Scientist: The target is a bacterial DUF2147 domain-containing protein, possibly just one domain of it, and the binder is a nanobody.

Target: MTINTFKCLLSFALLGAASCFAQMTPVGTWHTIDDNTGEAKAEIQIVDKGGVLSGRVVKSLRNDPNARKTCDDCKDDRKGQDIIGMEIIRGVKPEPLTEHLWAGGGKILDPENGKDYTVKMVPKEGGKKLQVRGYMGPFYRTQTWLRQP

Starting nanobody: QVQLVETGGGLVQPGGSLRLSCTASGFTISKHQMNWVRQAPGKGLEWLSGIEGDIGAGYYADSVKGRFTISRDNAKNTLYLQMNSLQPDDTAVYFCAKHADSDSLIRISPLDFGYWGQGTQVTVSS

Backbone model:
Amino acid sequence: MTINTFKCLLSFALLGAASCFAQMTPVGTWHTIDDNTGEAKAEIQIVDKGGVLSGRVVKSLRNDPNARKTCDDCKDDRKGQDIIGMEIIRGVKPEPLTEHLWAGGGKILDPENGKDYTVKMVPKEGGKKLQVRGYMGPFYRTQTWLRQP
Amino acid sequence: QVQLVETGGGLVQPGGSLRLSCTASGFTISKHQMNWVRQAPGKGLEWLSGIEGDIGAGYYADSVKGRFTISRDNAKNTLYLQMNSLQPDDTAVYFCAKHADSDSLIRISPLDFGYWGQGTQVTVSS
């Protein structure tokens, strides 16, 4: 029985077994966690579209009435679009030779400066956390996002 | 206030070893990604190594993998870089660095270093 086909129904029927592993996948709903302050900043939903992951901003968790609302510095189809609802993760795929690594040349956009970064994602702690690592050449910066129910 | 102070540089013969230290104040290093970068004469910055802020896993540029080891002593709030098998091409000023603070939704810029030490000179020469 495939979990993907009956996730909602099997979750009710198999709660004990499925709950032990919060899914070792980037798919799901996440709070982004600032790597310096530890504060949650946004809710991101990651979905699987035919083997390729897509992620969008569901909402801001910041309490800042002056926060930027549109991606004015984006260079592509997202220029001037609302940040809430925007697809910021594109093209992420499982790496075939590395267990639990999701990358495939996928990108993550910072909608507040309009820059894309190559991204690698690794589910951690039984899928409760997501290591999200952005790259510019060999330089990287890592955040750990927290899965939401 | 955040401060980073590098020590341990010096003159060493090819094949030699040095251990660099970076003492941090104003924050707890075990809660943050910390980095070693260097700048050779007339060249840009080169990232060498990083250490995760949670379990402390270390990562390395290909140019130093197997020769350099990043570590930390959480009780001393100090970052280390053990450098073995040093060669003349390793001559540079070495810095420890921490990424800038951010109040953005998705601030994952890898090059946005906001805090640096003064650097320590390493010279590898026969």

What is the site like?

Colleague: It consists mostly of strands, where the target's M136, F139 and Y140 form a hydrophobic patch and K115, R133 and R141 supply positive charge. A loop adds N36. The nanobody engages mainly through CDR3, and numbering is sequential along each chain. All structures and outcomes here are computed rather than measured.

Scientist: With the start as our reference, how does I108→M + S109→D do?

Colleague: It is expected to enhance affinity and becomes the reference. In CDR3, methionine keeps the target's V132 and R133 while trading Y117 and G134 for Q143 and the target's own I108. Aspartate replaces a scarcely engaged serine and forms a salt bridge with target K115. Either substitution could be responsible.

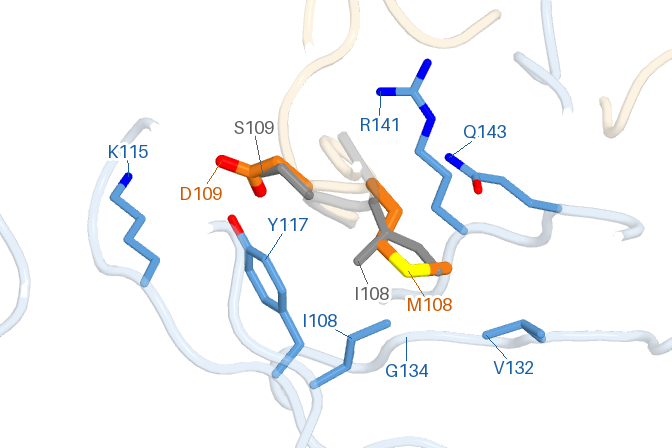
I108→M + S109→D near target I108, K115 and V132, with old side chains gray, new ones orange and target residues blue. In every panel, a dashed line is a polar contact in that particular model; the discussion ignores those that don't recur across predictions.

Scientist: What about H32→Y + D101→Q?

Colleague: That mutant underperforms badly in silico. In CDR1, histidine's hydrogen bond to the target's D35 backbone gives way to one from tyrosine to the N36 backbone. In CDR3, glutamine merely rests against target N36, where aspartate made a hydrogen bond. This loop may prefer the shorter side chains.

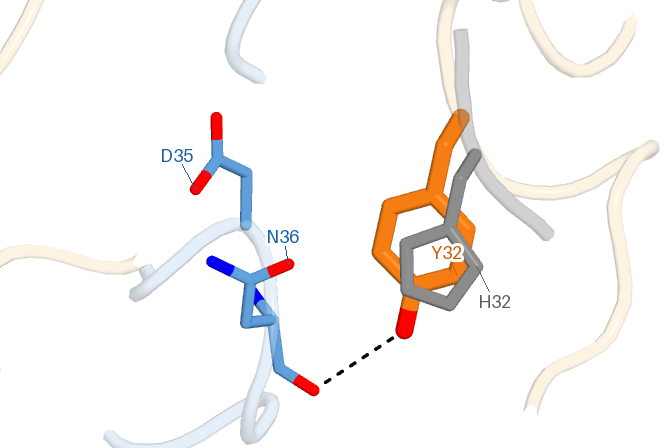
H32→Y beside target D35 and N36.

Scientist: And L105→Y + P110→L, both in CDR3?

Colleague: Affinity is expected to fall sharply. In the reference, L105 fits against target A42, S60 and R62, and P110 against the hydrophobic patch. Larger residues might crowd either spot, but the mutant has no reliable modelled placement to show this.

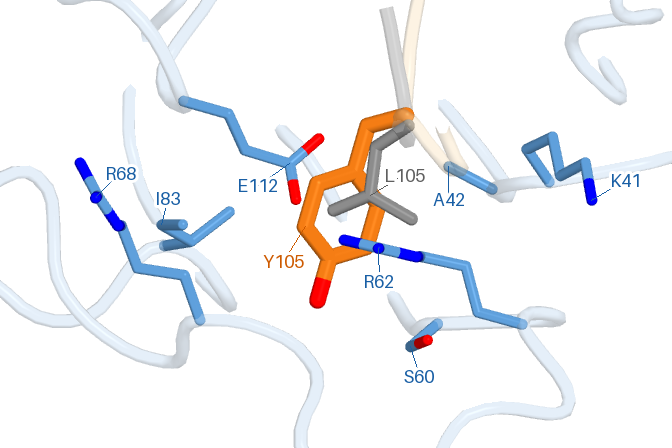
L105→Y near target A42, S60 and R62.

Scientist: How does D109→L + P110→V compare?

Colleague: It underperforms by a wide margin in silico. Leucine cannot keep the salt bridge to target K115, while valine retains most of proline's partners but loses target Y135. Binder M108 also leaves target V132 and R133. These losses seem to outweigh new contacts elsewhere.

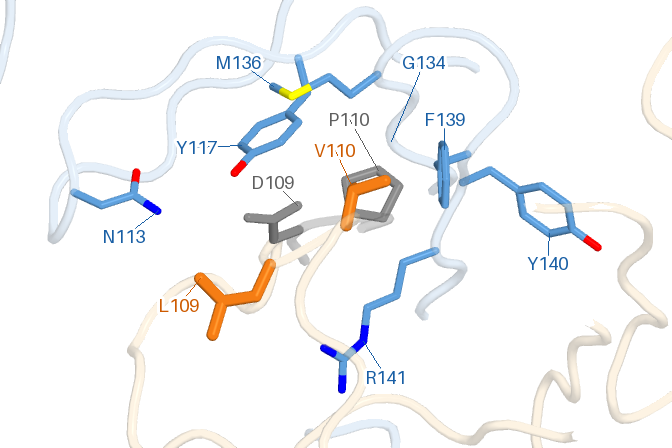
D109→L + P110→V near target Y117, M136 and F139.

Scientist: What does P110→N do alone?

Colleague: It is expected to reduce affinity greatly. Asparagine hydrogen-bonds to the target backbone at G134 and F139 but gives up Y117 and Y135, and binder D109 loses its salt bridge. Proline's rigid, nonpolar ring probably both suits the patch and positions its neighbor.

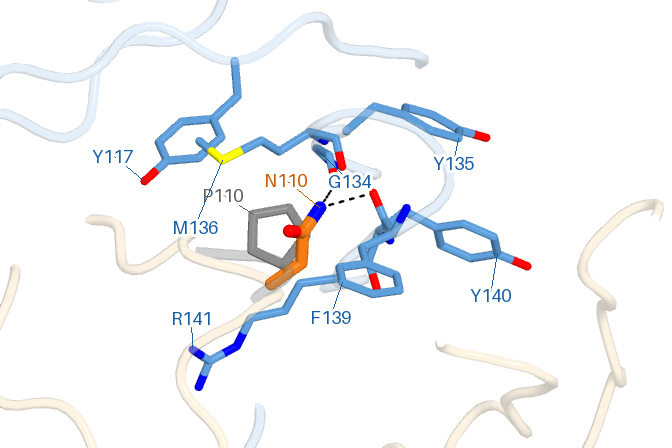
P110→N among target Y117, G134, Y135 and F139.

Scientist: Elsewhere in CDR3, what about D103→P?

Colleague: Predicted affinity is about unchanged, so the reference stays. Proline keeps aspartate's backbone hydrogen bond to target R62, suggesting that the acidic side chain is not essential.

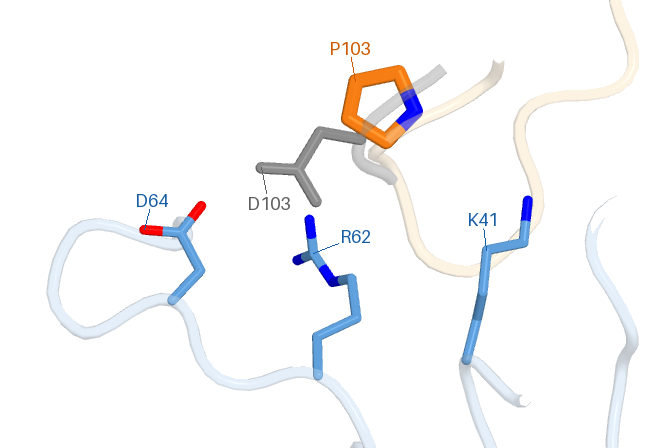
D103→P near target K41, R62 and D64.

Scientist: And F113→P?

Colleague: This mutant underperforms severely in silico. The phenylalanine, late in CDR3, lies against target F139. Proline removes that aromatic ring and restricts the backbone. Either could matter, though the mutant's position on the target is too uncertain to tell.

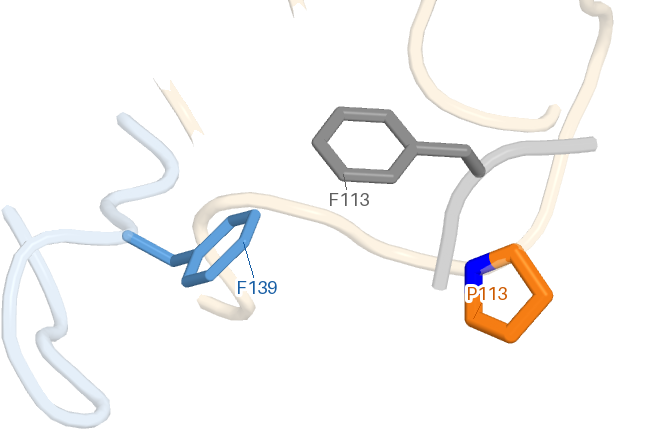
F113→P beside target F139, with the mutant laid onto the reference's pose.

Scientist: What happens with H32→D + M108→I?

Colleague: A large drop in affinity is expected. Aspartate only grazes target D35 and N36, losing histidine's hydrogen bond, perhaps through repulsion by D35. Isoleucine, the starting residue, gives up target I108 and Q143 for other neighbors, and binder F113 parts from target F139. The two effects cannot be separated.

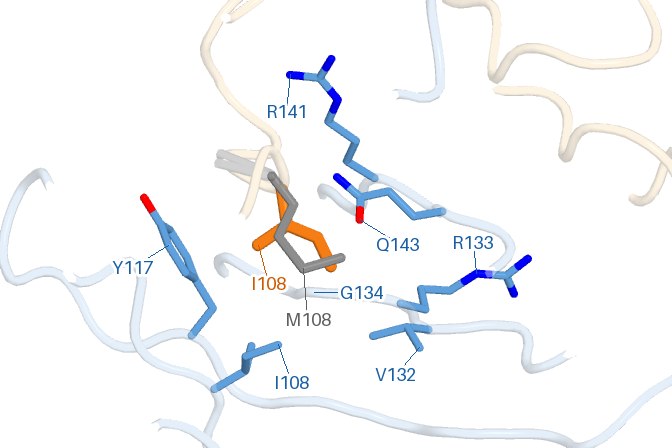
M108→I among target I108, V132, R133 and Q143.

Scientist: How does D103→N fare?

Colleague: In silico, it falls far below the reference. Asparagine keeps the backbone bond to target R62 and adds a hydrogen bond to D64, while the binder's framework W47 loses touch with target P138. The local contacts don't explain so large a loss.

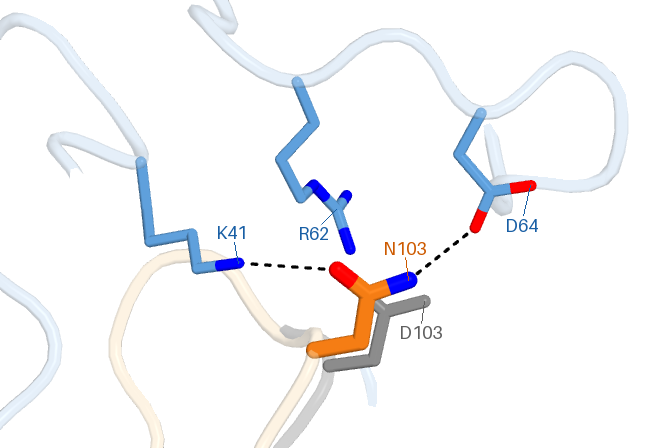
D103→N near target K41, R62 and D64.

Scientist: And A100→S, also in CDR3?

Colleague: It is expected to reduce affinity steeply. The backbone bonds to target N36 and R141 persist, but binder W47 and F113 lose target P138 and F139, respectively. The added hydroxyl may shift how the nanobody sits.

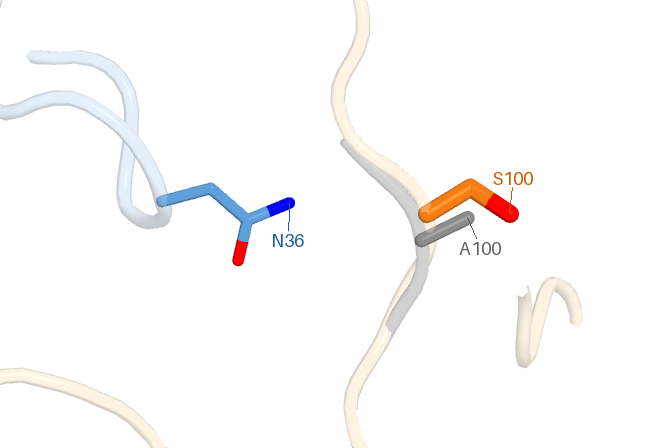
A100→S beside target N36.

Scientist: What about E52→D + L111→I?

Colleague: The pair outperforms the reference in silico and is carried forward. In CDR2, the shorter acid keeps the salt bridge to target R133 but drops a hydrogen bond to Q131, while binder Y59 gains one to R133. In CDR3, isoleucine covers target M136 and F139 as leucine did. A better arrangement around R133 is plausible, though neither substitution is tested alone.

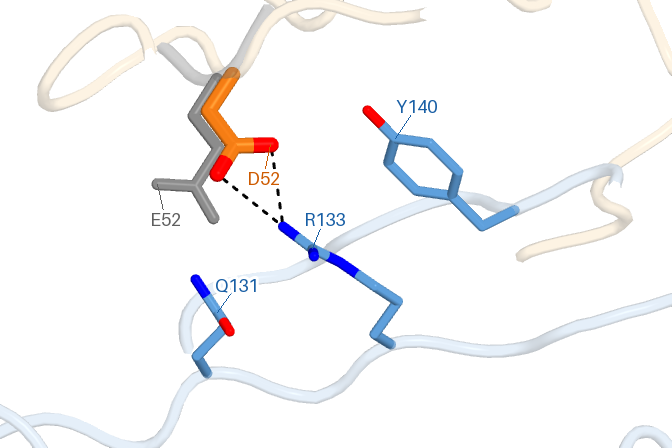
E52→D near target Q131, R133 and Y140.

Scientist: On that reference, what does D103→G do?

Colleague: It underperforms in silico, despite keeping the backbone bond to target R62 and removing a negative charge near target D64. Glycine may loosen the loop where proline would not, although that leaves the asparagine result unexplained.

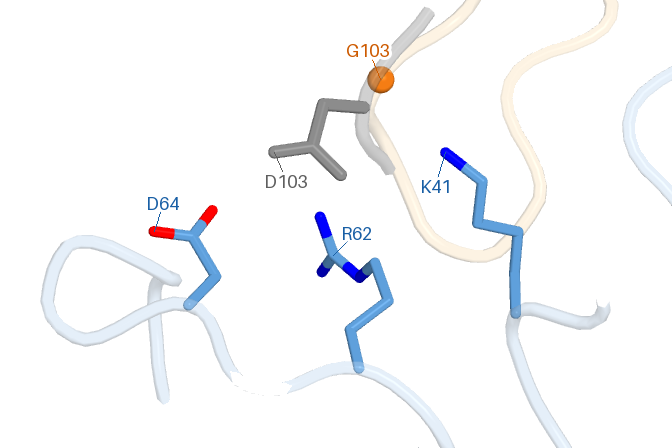
D103→G near target K41, R62 and D64.

Scientist: In CDR1, how about Q33→P?

Colleague: Expected affinity is much reduced. Glutamine lies against target Y140 and hydrogen-bonds to the backbone there. Proline cannot donate such a bond and only brushes target D35, while binder H32 loses its own bond to D35. CDR1 appears to lose two anchors at once.

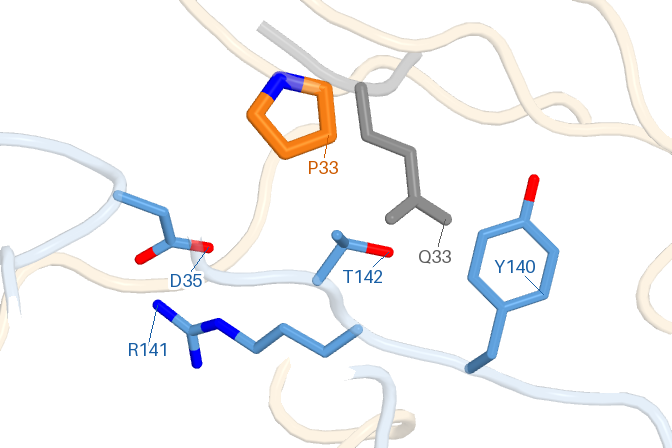
Q33→P near target D35, Y140 and T142.

Scientist: And R107→G, in CDR3?

Colleague: This substitution is expected to enhance affinity, giving a new reference. The position's backbone hydrogen bond moves from target Q143 to D110. Binder S104 gains a backbone bond to target K41, and binder L105 reaches target V57 and P111 while losing its bond to T32. Glycine's flexibility may let the loop settle better, and shedding a positive charge may suit a site rich in basic residues.

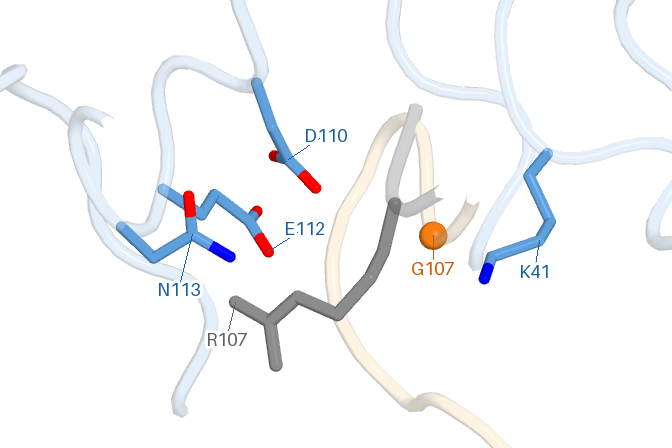
R107→G near target K41, D110 and E112.

Scientist: What comes of S104→A + I106→V?

Colleague: It performs about equally in silico and is not kept. Alanine loses serine's hydrogen bond to target D110 but touches E112, and the smaller valine no longer reaches target I88. Both CDR3 positions keep their backbone bonds, to target K41 and Q143, which may be why trimming is tolerated.

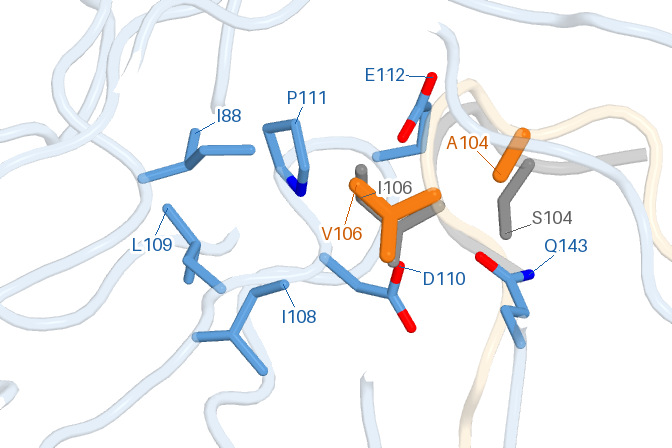
S104→A + I106→V near target I88, D110, E112 and Q143.

Scientist: Which design ranks highest overall?

Colleague: The one carrying E52→D + R107→G + I108→M + S109→D + L111→I. It far outperforms the start in silico, and its interface is predicted with confidence.

Its sequence is: QVQLVETGGGLVQPGGSLRLSCTASGFTISKHQMNWVRQAPGKGLEWLSGIDGDIGAGYYADSVKGRFTISRDNAKNTLYLQMNSLQPDDTAVYFCAKHADSDSLIGMDPIDFGYWGQGTQVTVSS

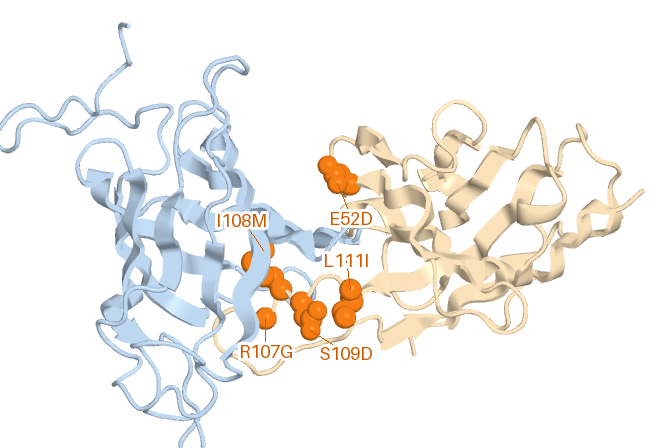
The whole final complex, with the target pale blue, the binder pale orange and side chains that differ from the start as orange spheres.

Scientist: So what does this target want from a binder?

Colleague: The predictions favor nonpolar cover for the target's M136, F139 and Y140 patch, supplied by binder P110, I111, F113 and W47. They favor acids opposite its basic residues, with binder D52 at target R133 and binder D109 at target K115. They also favor glycine at binder position 107, followed by a methionine lying against the strands, although M108, D109, D52 and I111 all arrive in paired substitutions. Polar anchors complete the interface: binder H32 and D101 at the target's D35 and N36 loop, and binder Q33 at the Y140 backbone.

On the binder, the predictions argue against replacing P110, putting proline at 33 or 113, adding a hydroxyl at 100, or using asparagine or glycine at 103. They tolerate proline at 103, and smaller side chains at 104 and 106 together. An extra hydrogen bond is not enough to raise predicted affinity, so the surrounding packing deserves to be preserved first.